Minibinder mutations against a Bacteroides DUF4377 domain-containing protein

The starting design was an 87-residue helical minibinder that laid its second helix against a DUF4377 domain-containing protein from Bacteroides.

Target sequence, possibly a single domain: MKKCLFLTTYLVVLFLTACEDNKPTFTRAAIISEDFVSPRMKYPAEVEFEGDRRGSETSPNEYDVYQKFTAKNAFGVKSSYVYKIHMVYKSGDWTDVNSWTYDSLIIEEISTGEQHKYNSPTD

Starting binder: MSFFEALREYVEEGLKGGEKNLRKAERRAKELAIEMGDEEPFSEEEKREIREFMEELGFSEERIERVRKARSAVKAAKEYLREKRAQ

Backbone model:
């Protein structure tokens, strides 16, 4: 019991220190893409990503990511969505959303086909 | 000693590095969970336990939510490393 807690604490510290590699990967891009999507929804805290991350590295440091998610629409009703984003890694800590950008984000409400398009994080 | 105590130590170690290190840990834990194929959300009981626990420690709702979401990733990381160590 105490050994498990001690090892857990050790593993957490090791996890924090061992993750100094900042090389972008598709998995890392997919994780960060969710941070670009949530703020676009009316209720960001209600966004639930399905985890079906698809896409690829399209060029060095560039990624296409698609994923379905659920969120509350403007009427407060839960609805299904899909996003497609073309991500670009710039530099810095990969876990920081500001180390990344995008030049295309499309969010579609599946039931209606309604799309919202954004050309950059500041758009 | 309980699941609570393990979660408390994870959160407390993350917070020693401040908000930036907590976000960093959350993202890296999620990466590991994806690599292990385990992204199960917390049960409703686990969500209540996490909330009560972190409220006692004075955490904001935003931080409680981050740990709640990272719990699946952290759980996957802990189990993976435990099994790997046992080899």
């Amino acid at each position: 019991m105490k050994k498990c807690l001690f090892l857990t604490t050790y593993l957490v510290v090791l996890f924090l220190t061992a993750c100094e590699d900042n090389k972008p990967t598709f998995t890392r891009a997919a994780i960060i893409s969710e941070d670009f999507v949530s703020p676009r929804m009316k209720y960001p805290a209600e966004v639930e990503f399905e985890g079906d991350r698809r896409g690829s590295e399209t060029s060095p440091n560039e990624y296409d990511v698609y994923q379905k998610f659920t969120a509350k629409n403007a009427f407060g009703v839960k609805s299904s969505y899909v996003y497609k984003i073309h991500m670009v890694y710039k530099s810095g800590d990969w876990t920081d959303v500001n180390s990344w950008t995008y030049d295309s984000l499309i969010i579609e409400e599946i039931s209606t086909g309604e799309q919202h398009k954004y050309n950059s994080p500041t758009d | 000693m309980s699941f609570f105590e393990a979660l408390r130590e994870y959160v407390e170690e993350g917070l020693k590095g401040g908000e930036k290190n907590l976000r960093k840990a959350e993202r890296r834990a999620k990466e590991l969970a994806i690599e292990m194929g385990d992204e199960e959300p917390f049960s409703e009981e686990e969500k209540r336990e996490i909330r009560e626990f972190m409220e006692e420690l004075g955490f904001s709702e935003e931080r409680i939510e981050r740990v709640r979401k990272a719990r699946s990733a952290v759980k996957a990381a802990k189990e993976y490393l435990r099994e790997k160590r046992a080899q």

Binder K24 formed a salt bridge with target D93 and rested on T95. Binder R27 lay across target I31, W94 and T95 and paired with D35. Binder K30 touched target I31 and paired with E34, close to the like charge of target R53. Binder E31 paired with target R28 and leaned on W94. Binder I34 covered target T27, I31 and R53, and in the following loop binder E39 paired with that same arginine.

All structures and outcomes here were predicted by computation, with effects judged at the binding interface, and none was measured. Each mutant was compared with its parent, the best design at the time.

1. Following M1A/E39L, the complex showed essentially unchanged predicted binding. Binder position 1 had no stable contact with the target as either residue. Leucine at 39 gave up the salt bridge to target R53, the pose shifted, and binder K30 no longer sat near R53. The bridge may have been dispensable, or its loss offset by reduced repulsion. The parent was kept.

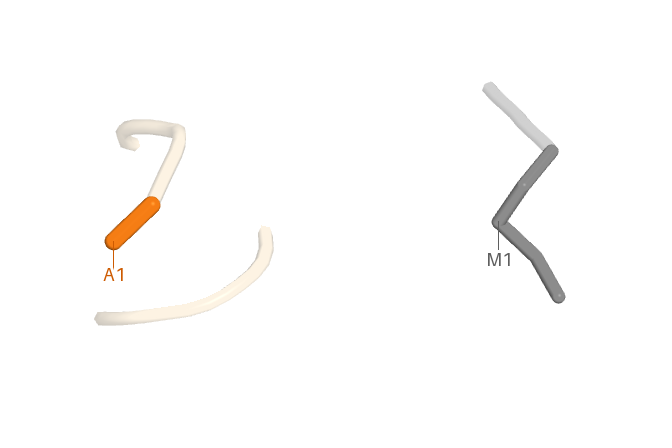
M1A, with the old binder laid onto the new pose, the old side chain gray and the new one orange; target residues, blue in close-ups, are too distant to be drawn. Each close-up shows one of several predicted models, with close polar atoms joined by dashes; the text goes by what most predictions agree on, which may be fewer bonds.

2. Upon E55R/A77L, the complex was predicted to form far more readily. Neither binder position 55 in helix 3 nor 77 in helix 5 engaged the target steadily, before or after. The pose shifted and separated binder K30 from the like charge of target R53. That separation had also occurred in mutant 1, so the contacts did not explain the gain. Both mutations were carried forward.

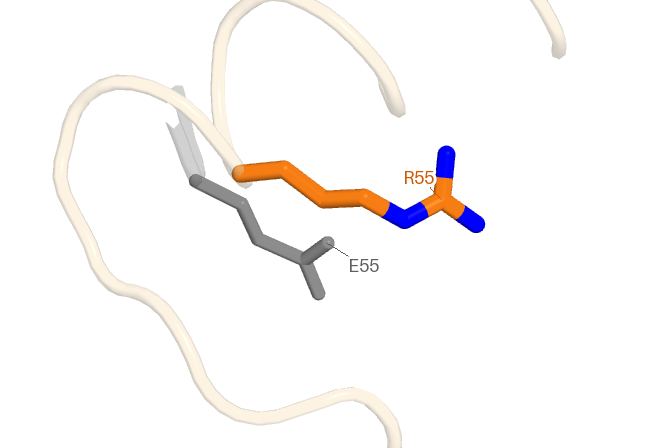
E55R, with the old binder laid onto the new pose and no target residue near enough to draw.

3. Flag on L15E/K20E: possible large loss of predicted affinity. Binder position 15 in helix 1 stayed off the interface, while position 20 in helix 2, previously without a stable contact, put a negative charge near target D96. The pose shifted, breaking the salt bridge from binder K24 to target D93 and the packing of binder I34 against target R53. Those losses may have mattered, but could not be assigned to either mutation. The parent was kept.

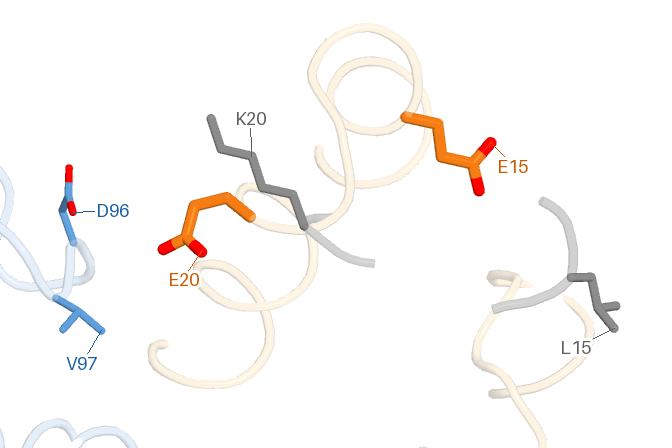
K20E and L15E, shown with target D96 and V97.

4. Relative to the parent, L15E/R28L was predicted to bind far worse. Binder L15 had made no stable target contact, and binder R28 in helix 2 had only grazed the target loop of D93, W94 and T95. The mutant could not be placed reliably on the target, leaving no new contacts to read. Neither mutation was kept.

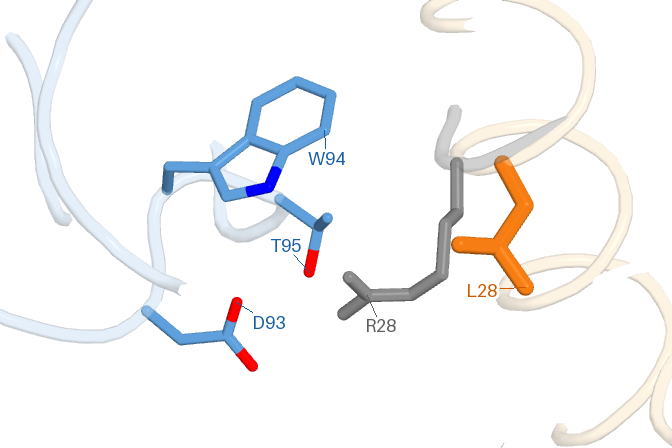
R28L laid onto the parent's pose, with target D93, W94 and T95.

5. Following R28L alone, the complex showed severely impaired predicted binding. Again no dependable pose emerged, so this mutation was sufficient without L15E. Binder R28 may have supplied a useful positive charge near target D93, or helped hold helix 2 in shape, though its light contact with the loop did not explain so large a loss. The arginine stayed.

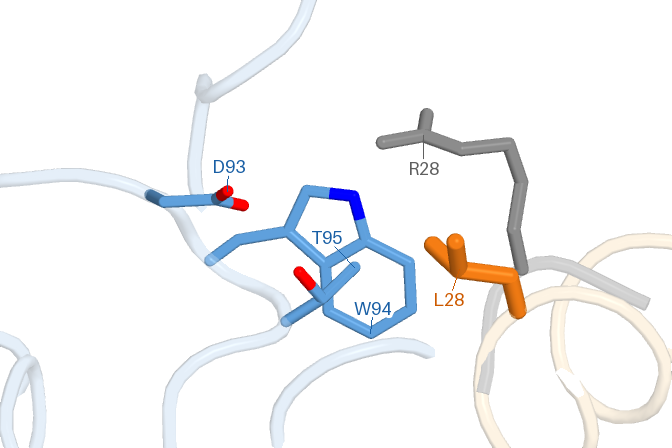
The single mutation R28L overlaid on the parent's pose, beside target D93, W94 and T95.

6. Upon N21E/R28L, the complex was predicted to form far less readily. Binder N21 in helix 2 had no regular partner on the target, and the mutant's placement was uncertain. Since R28L had already done the same by itself, the only lesson about N21E was that it did not compensate. The pair was dropped.

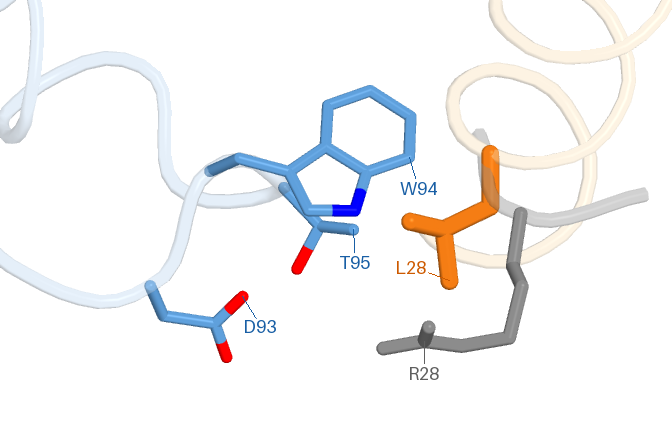
R28L in the N21E/R28L mutant, laid onto the parent's pose with target D93, W94 and T95.

7. Flag on K24L/E31D: possible large drop in computed affinity. In the parent, binder K24 paired with target D93 and rested on T95, while binder E31 paired with target R28 and lay against I31 and W94. The mutant had no trustworthy pose. Leucine cannot form a salt bridge and aspartate is a carbon shorter than glutamate, so either change could have loosened helix 2 from the target. Neither was retained.

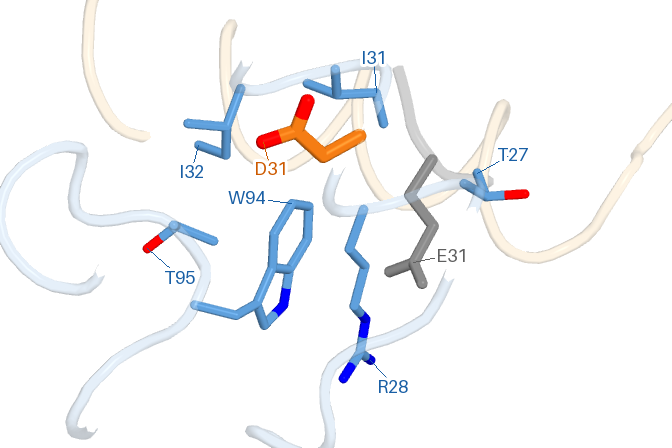
E31D laid onto the parent's pose, with target residues including R28, I31 and W94.

8. Relative to the parent, N21E alone was expected to bind far worse. Binder N21 had held no stable contact, and the mutant could not be positioned with confidence, so contacts offered no explanation. An added negative charge might have suited the target's acidic surface poorly or disturbed helix 2, but both ideas were conjecture. The asparagine stayed.

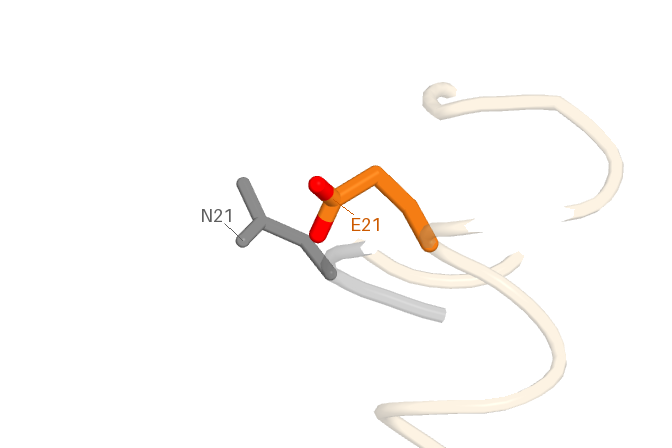
N21E laid onto the parent's pose, with no target residue close enough to draw.

9. Following R28L/V74L, the complex showed greatly impaired modelled binding. Binder R28 had brushed target D93, W94 and T95, whereas binder V74 in helix 5 had no lasting target contact. As with the earlier R28L mutants, the pose was unresolved. R28L could account for the loss, leaving the effect of V74L unknown. The parent was kept.

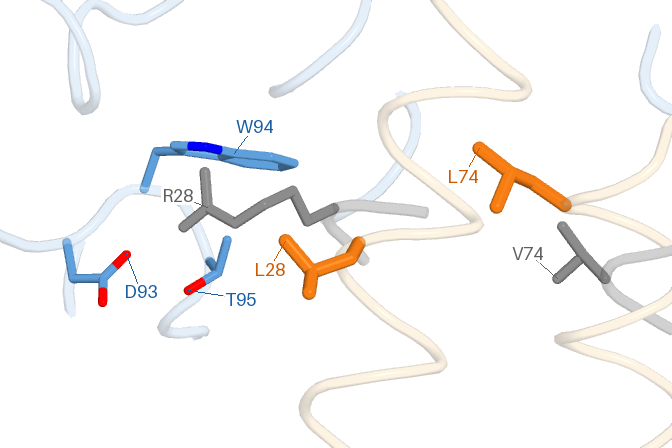
R28L and V74L overlaid on the parent's pose, with target D93, W94 and T95.

10. Upon K69N, the complex was predicted to form more readily. This binder loop position had no stable target contact as lysine or asparagine, so the benefit was presumably indirect. Asparagine readily adopts turn conformations and may have settled the loop before helix 5, though the contacts did not show this. K69N joined E55R/A77L in the parent.

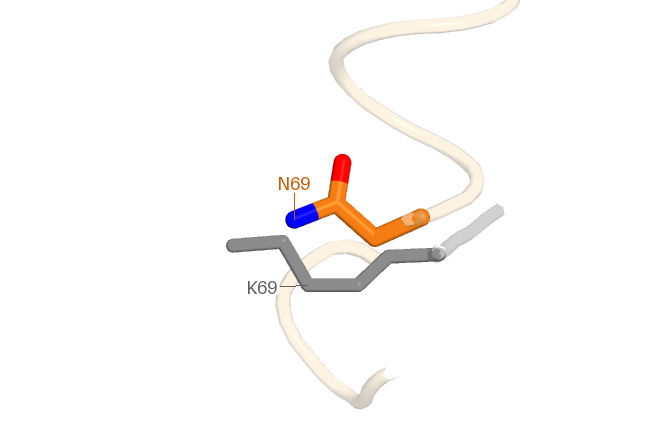
K69N, with no target residue within drawing distance.

11. Flag on K24F/R71I: possible steep loss of predicted affinity. Phenylalanine at binder position 24 still rested on target T95 but lost the salt bridge to D93. Binder R71 in helix 5 had hydrogen-bonded to the backbone of target F49 and E50 and lain against E50, and isoleucine kept none of this. Both mutations removed polar interactions, a plausible cause of the loss, but their shares could not be separated. Both were dropped.

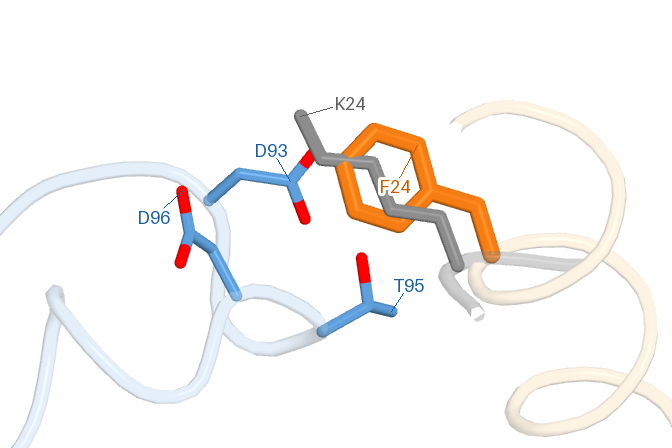
K24F, shown with target D93, T95 and D96.

12. Relative to the parent, E31N was predicted to bind about the same. Asparagine at binder position 31 lost both the salt bridge and the packing with target R28 but stayed against target I31 and W94. This suggested that the charge pair contributed little overall, as is common for salt bridges exposed to water. The parent kept its glutamate.

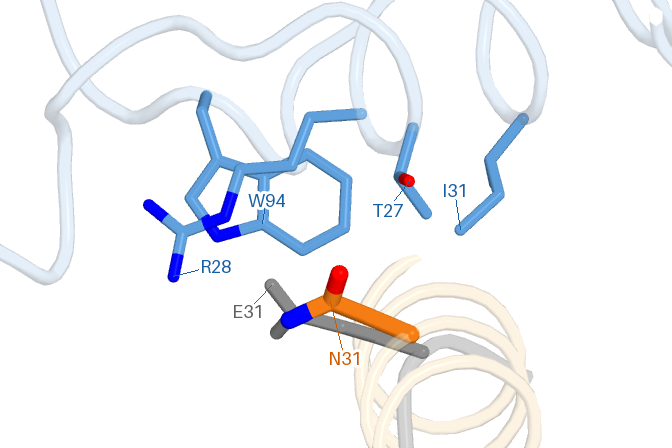
E31N, shown with target T27, R28, I31 and W94.

13. Following I34E, the complex showed impaired predicted binding. Binder I34 had covered target T27, I31 and R53. The glutamate kept T27 and formed a salt bridge with R53, but lost I31, and the bridge that binder D38 made to R53 in the parent disappeared. The mutant seemed to have traded one charge pair for another while giving up hydrophobic packing. The isoleucine stayed.

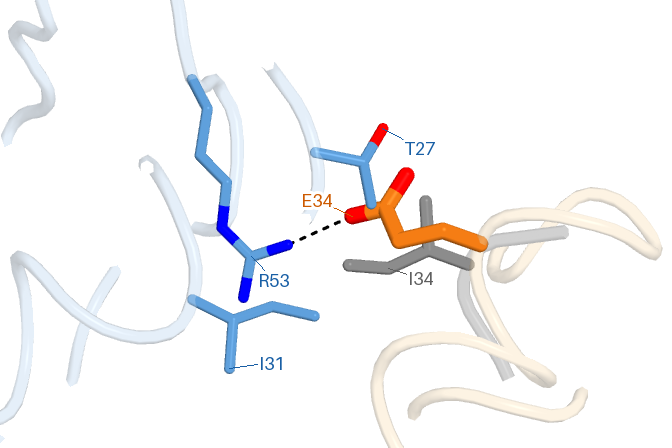
I34E, shown with target T27, I31 and R53.

14. Upon I34T/D38Y, the complex was predicted to form less readily. Binder T34 touched target T27 and hydrogen-bonded to R53 but no longer reached I31. In the binder loop, tyrosine at 38 exchanged the salt bridge to target R53 for packing against G51. Losing the I31 contact echoed mutant 13, although D38Y could also have contributed. The parent was kept.

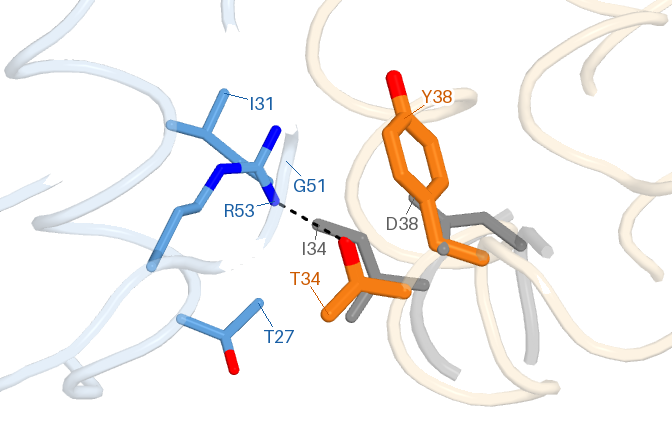
I34T and D38Y, shown with target T27, I31, G51 and R53.

15. Flag on R28D/I34D: possible major loss of modelled affinity. In this parent, binder R28 lay against target W94, despite the nearby like charge of the target's own R28, and binder I34 covered target T27, I31 and R53. No reliable pose was found for the mutant. Short, charged aspartates were probably poor substitutes for that packing, consistent with earlier losses at each position. Neither was retained.

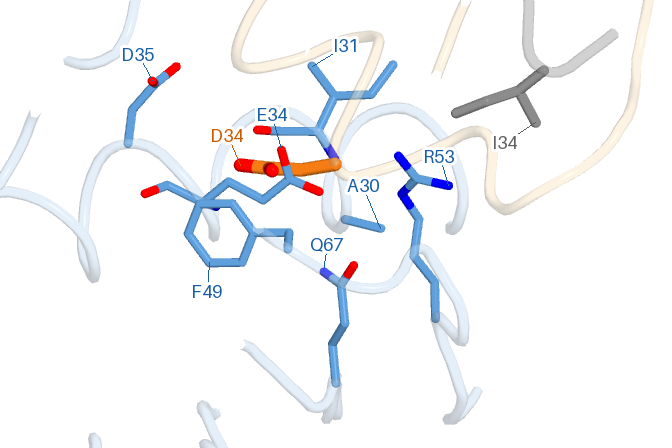
I34D laid onto the parent's pose, with target residues including I31, E34, D35 and R53.

16. Relative to the parent, D38N/K75R was expected to bind about equally well. Binder N38 only skimmed target R53, where aspartate had formed a salt bridge. In helix 5, binder K75 had paired with target E48, but arginine found no stable partner. Both bridges therefore appeared dispensable, and the parent was unchanged.

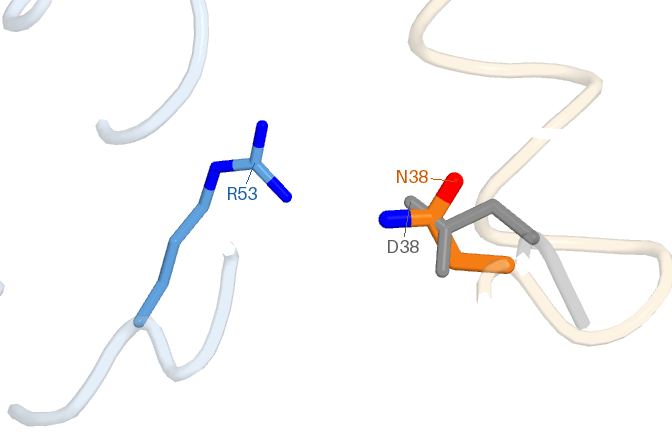
D38N, shown with target R53.

17. Following L15E/K20E, now on the parent carrying K69N, the complex showed improved predicted binding. Binder position 15 remained off the interface, and position 20 went from grazing target D96 to placing a like charge near it, which did not explain a gain. Unlike in mutant 3, the pose held and binder K24 and I34 kept their contacts. The reversal may have reflected K69N, the only difference between the parents, or variability in the predictions. Both mutations were carried forward.

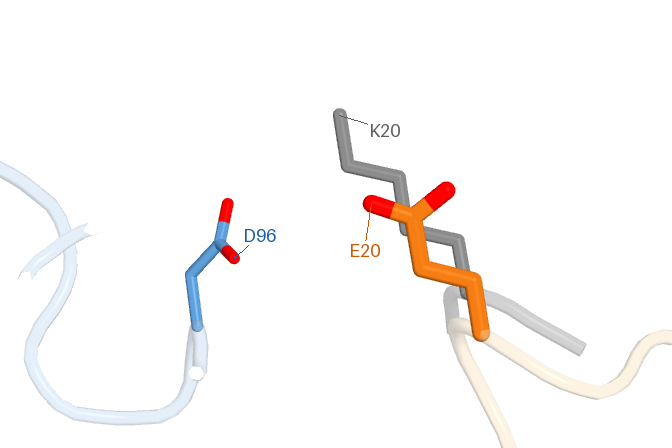
K20E, shown with target D96.

18. Upon E20D/R71K, the complex was predicted to form about as readily as before. The shorter aspartate at binder position 20 no longer approached target D96. Lysine at binder position 71 kept the hydrogen bond to the backbone of target E50, but lost the bond to F49 and the packing on E50. Lysine may have been an adequate donor, or reduced repulsion may have masked a cost. The parent was kept.

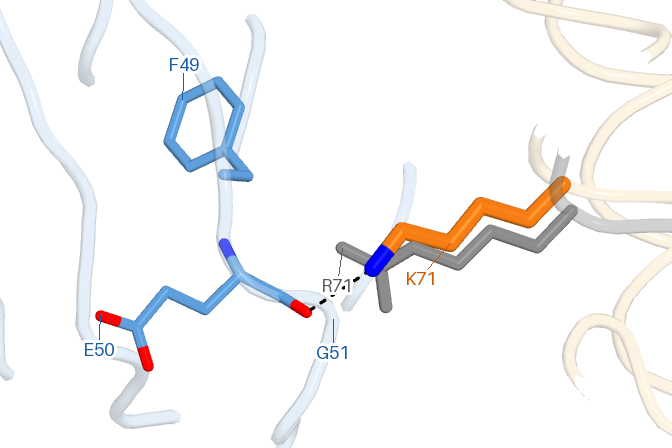
R71K, shown with target F49, E50 and G51.

19. Flag on R27K: possible large loss of predicted affinity. Binder R27 had lain across target I31, W94 and T95, paired with D35 and hydrogen-bonded to the T95 backbone. With lysine, the binder could not be placed confidently. Since the charge was conserved, the site probably depended on arginine's flat guanidinium group, which can pack while donating hydrogen bonds in several directions. The arginine stayed.

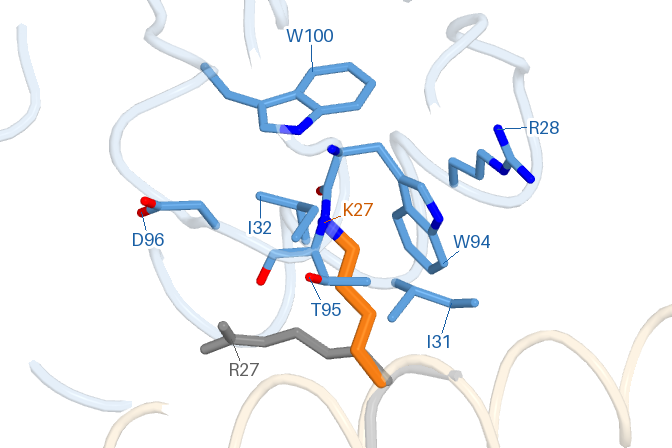
R27K laid onto the parent's pose, with target residues including I31, W94 and T95.

The best design overall was mutant 17, carrying L15E/K20E/E55R/K69N/A77L. It had a confidently modelled interface and was predicted to bind far better than the start.

Final binder: MSFFEALREYVEEGEKGGEENLRKAERRAKELAIEMGDEEPFSEEEKREIREFMRELGFSEERIERVRNARSAVKALKEYLREKRAQ

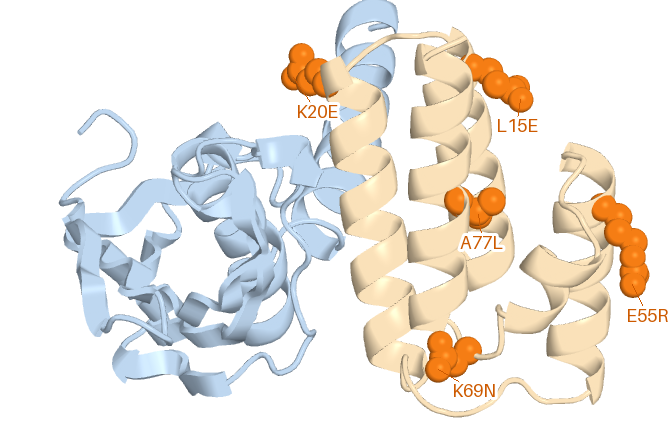
The whole final complex, with the target pale blue, the binder pale orange and the side chains that differ from the start as orange spheres.

The predictions favored a helix laid over target I31, W94 and T95, with basic side chains meeting the surrounding acids. The clearest preferences were arginine at binder position 27, where even lysine did not substitute, and a hydrophobic isoleucine at 34 reaching target I31. Binder R28 and N21 were also favored despite little or no direct contact. Lysine at 24 facing target D93 and a hydrogen-bond donor at 71 facing the target E50 backbone were supported only by double mutants. Binder K30 paired with target E34 but was never varied.

The salt bridges from binder positions 31, 38, 39 and 75 appeared optional, and the predicted gains came from positions outside the main contact surface, with L15E/K20E helping in only one of two backgrounds. The predictions therefore favored preserving the contact face of helix 2 while varying its surroundings, and avoiding lysine at binder position 27, leucine at 28, glutamate at 21, acidic or small polar residues at 34, and probably hydrophobic replacements at 24 and 71.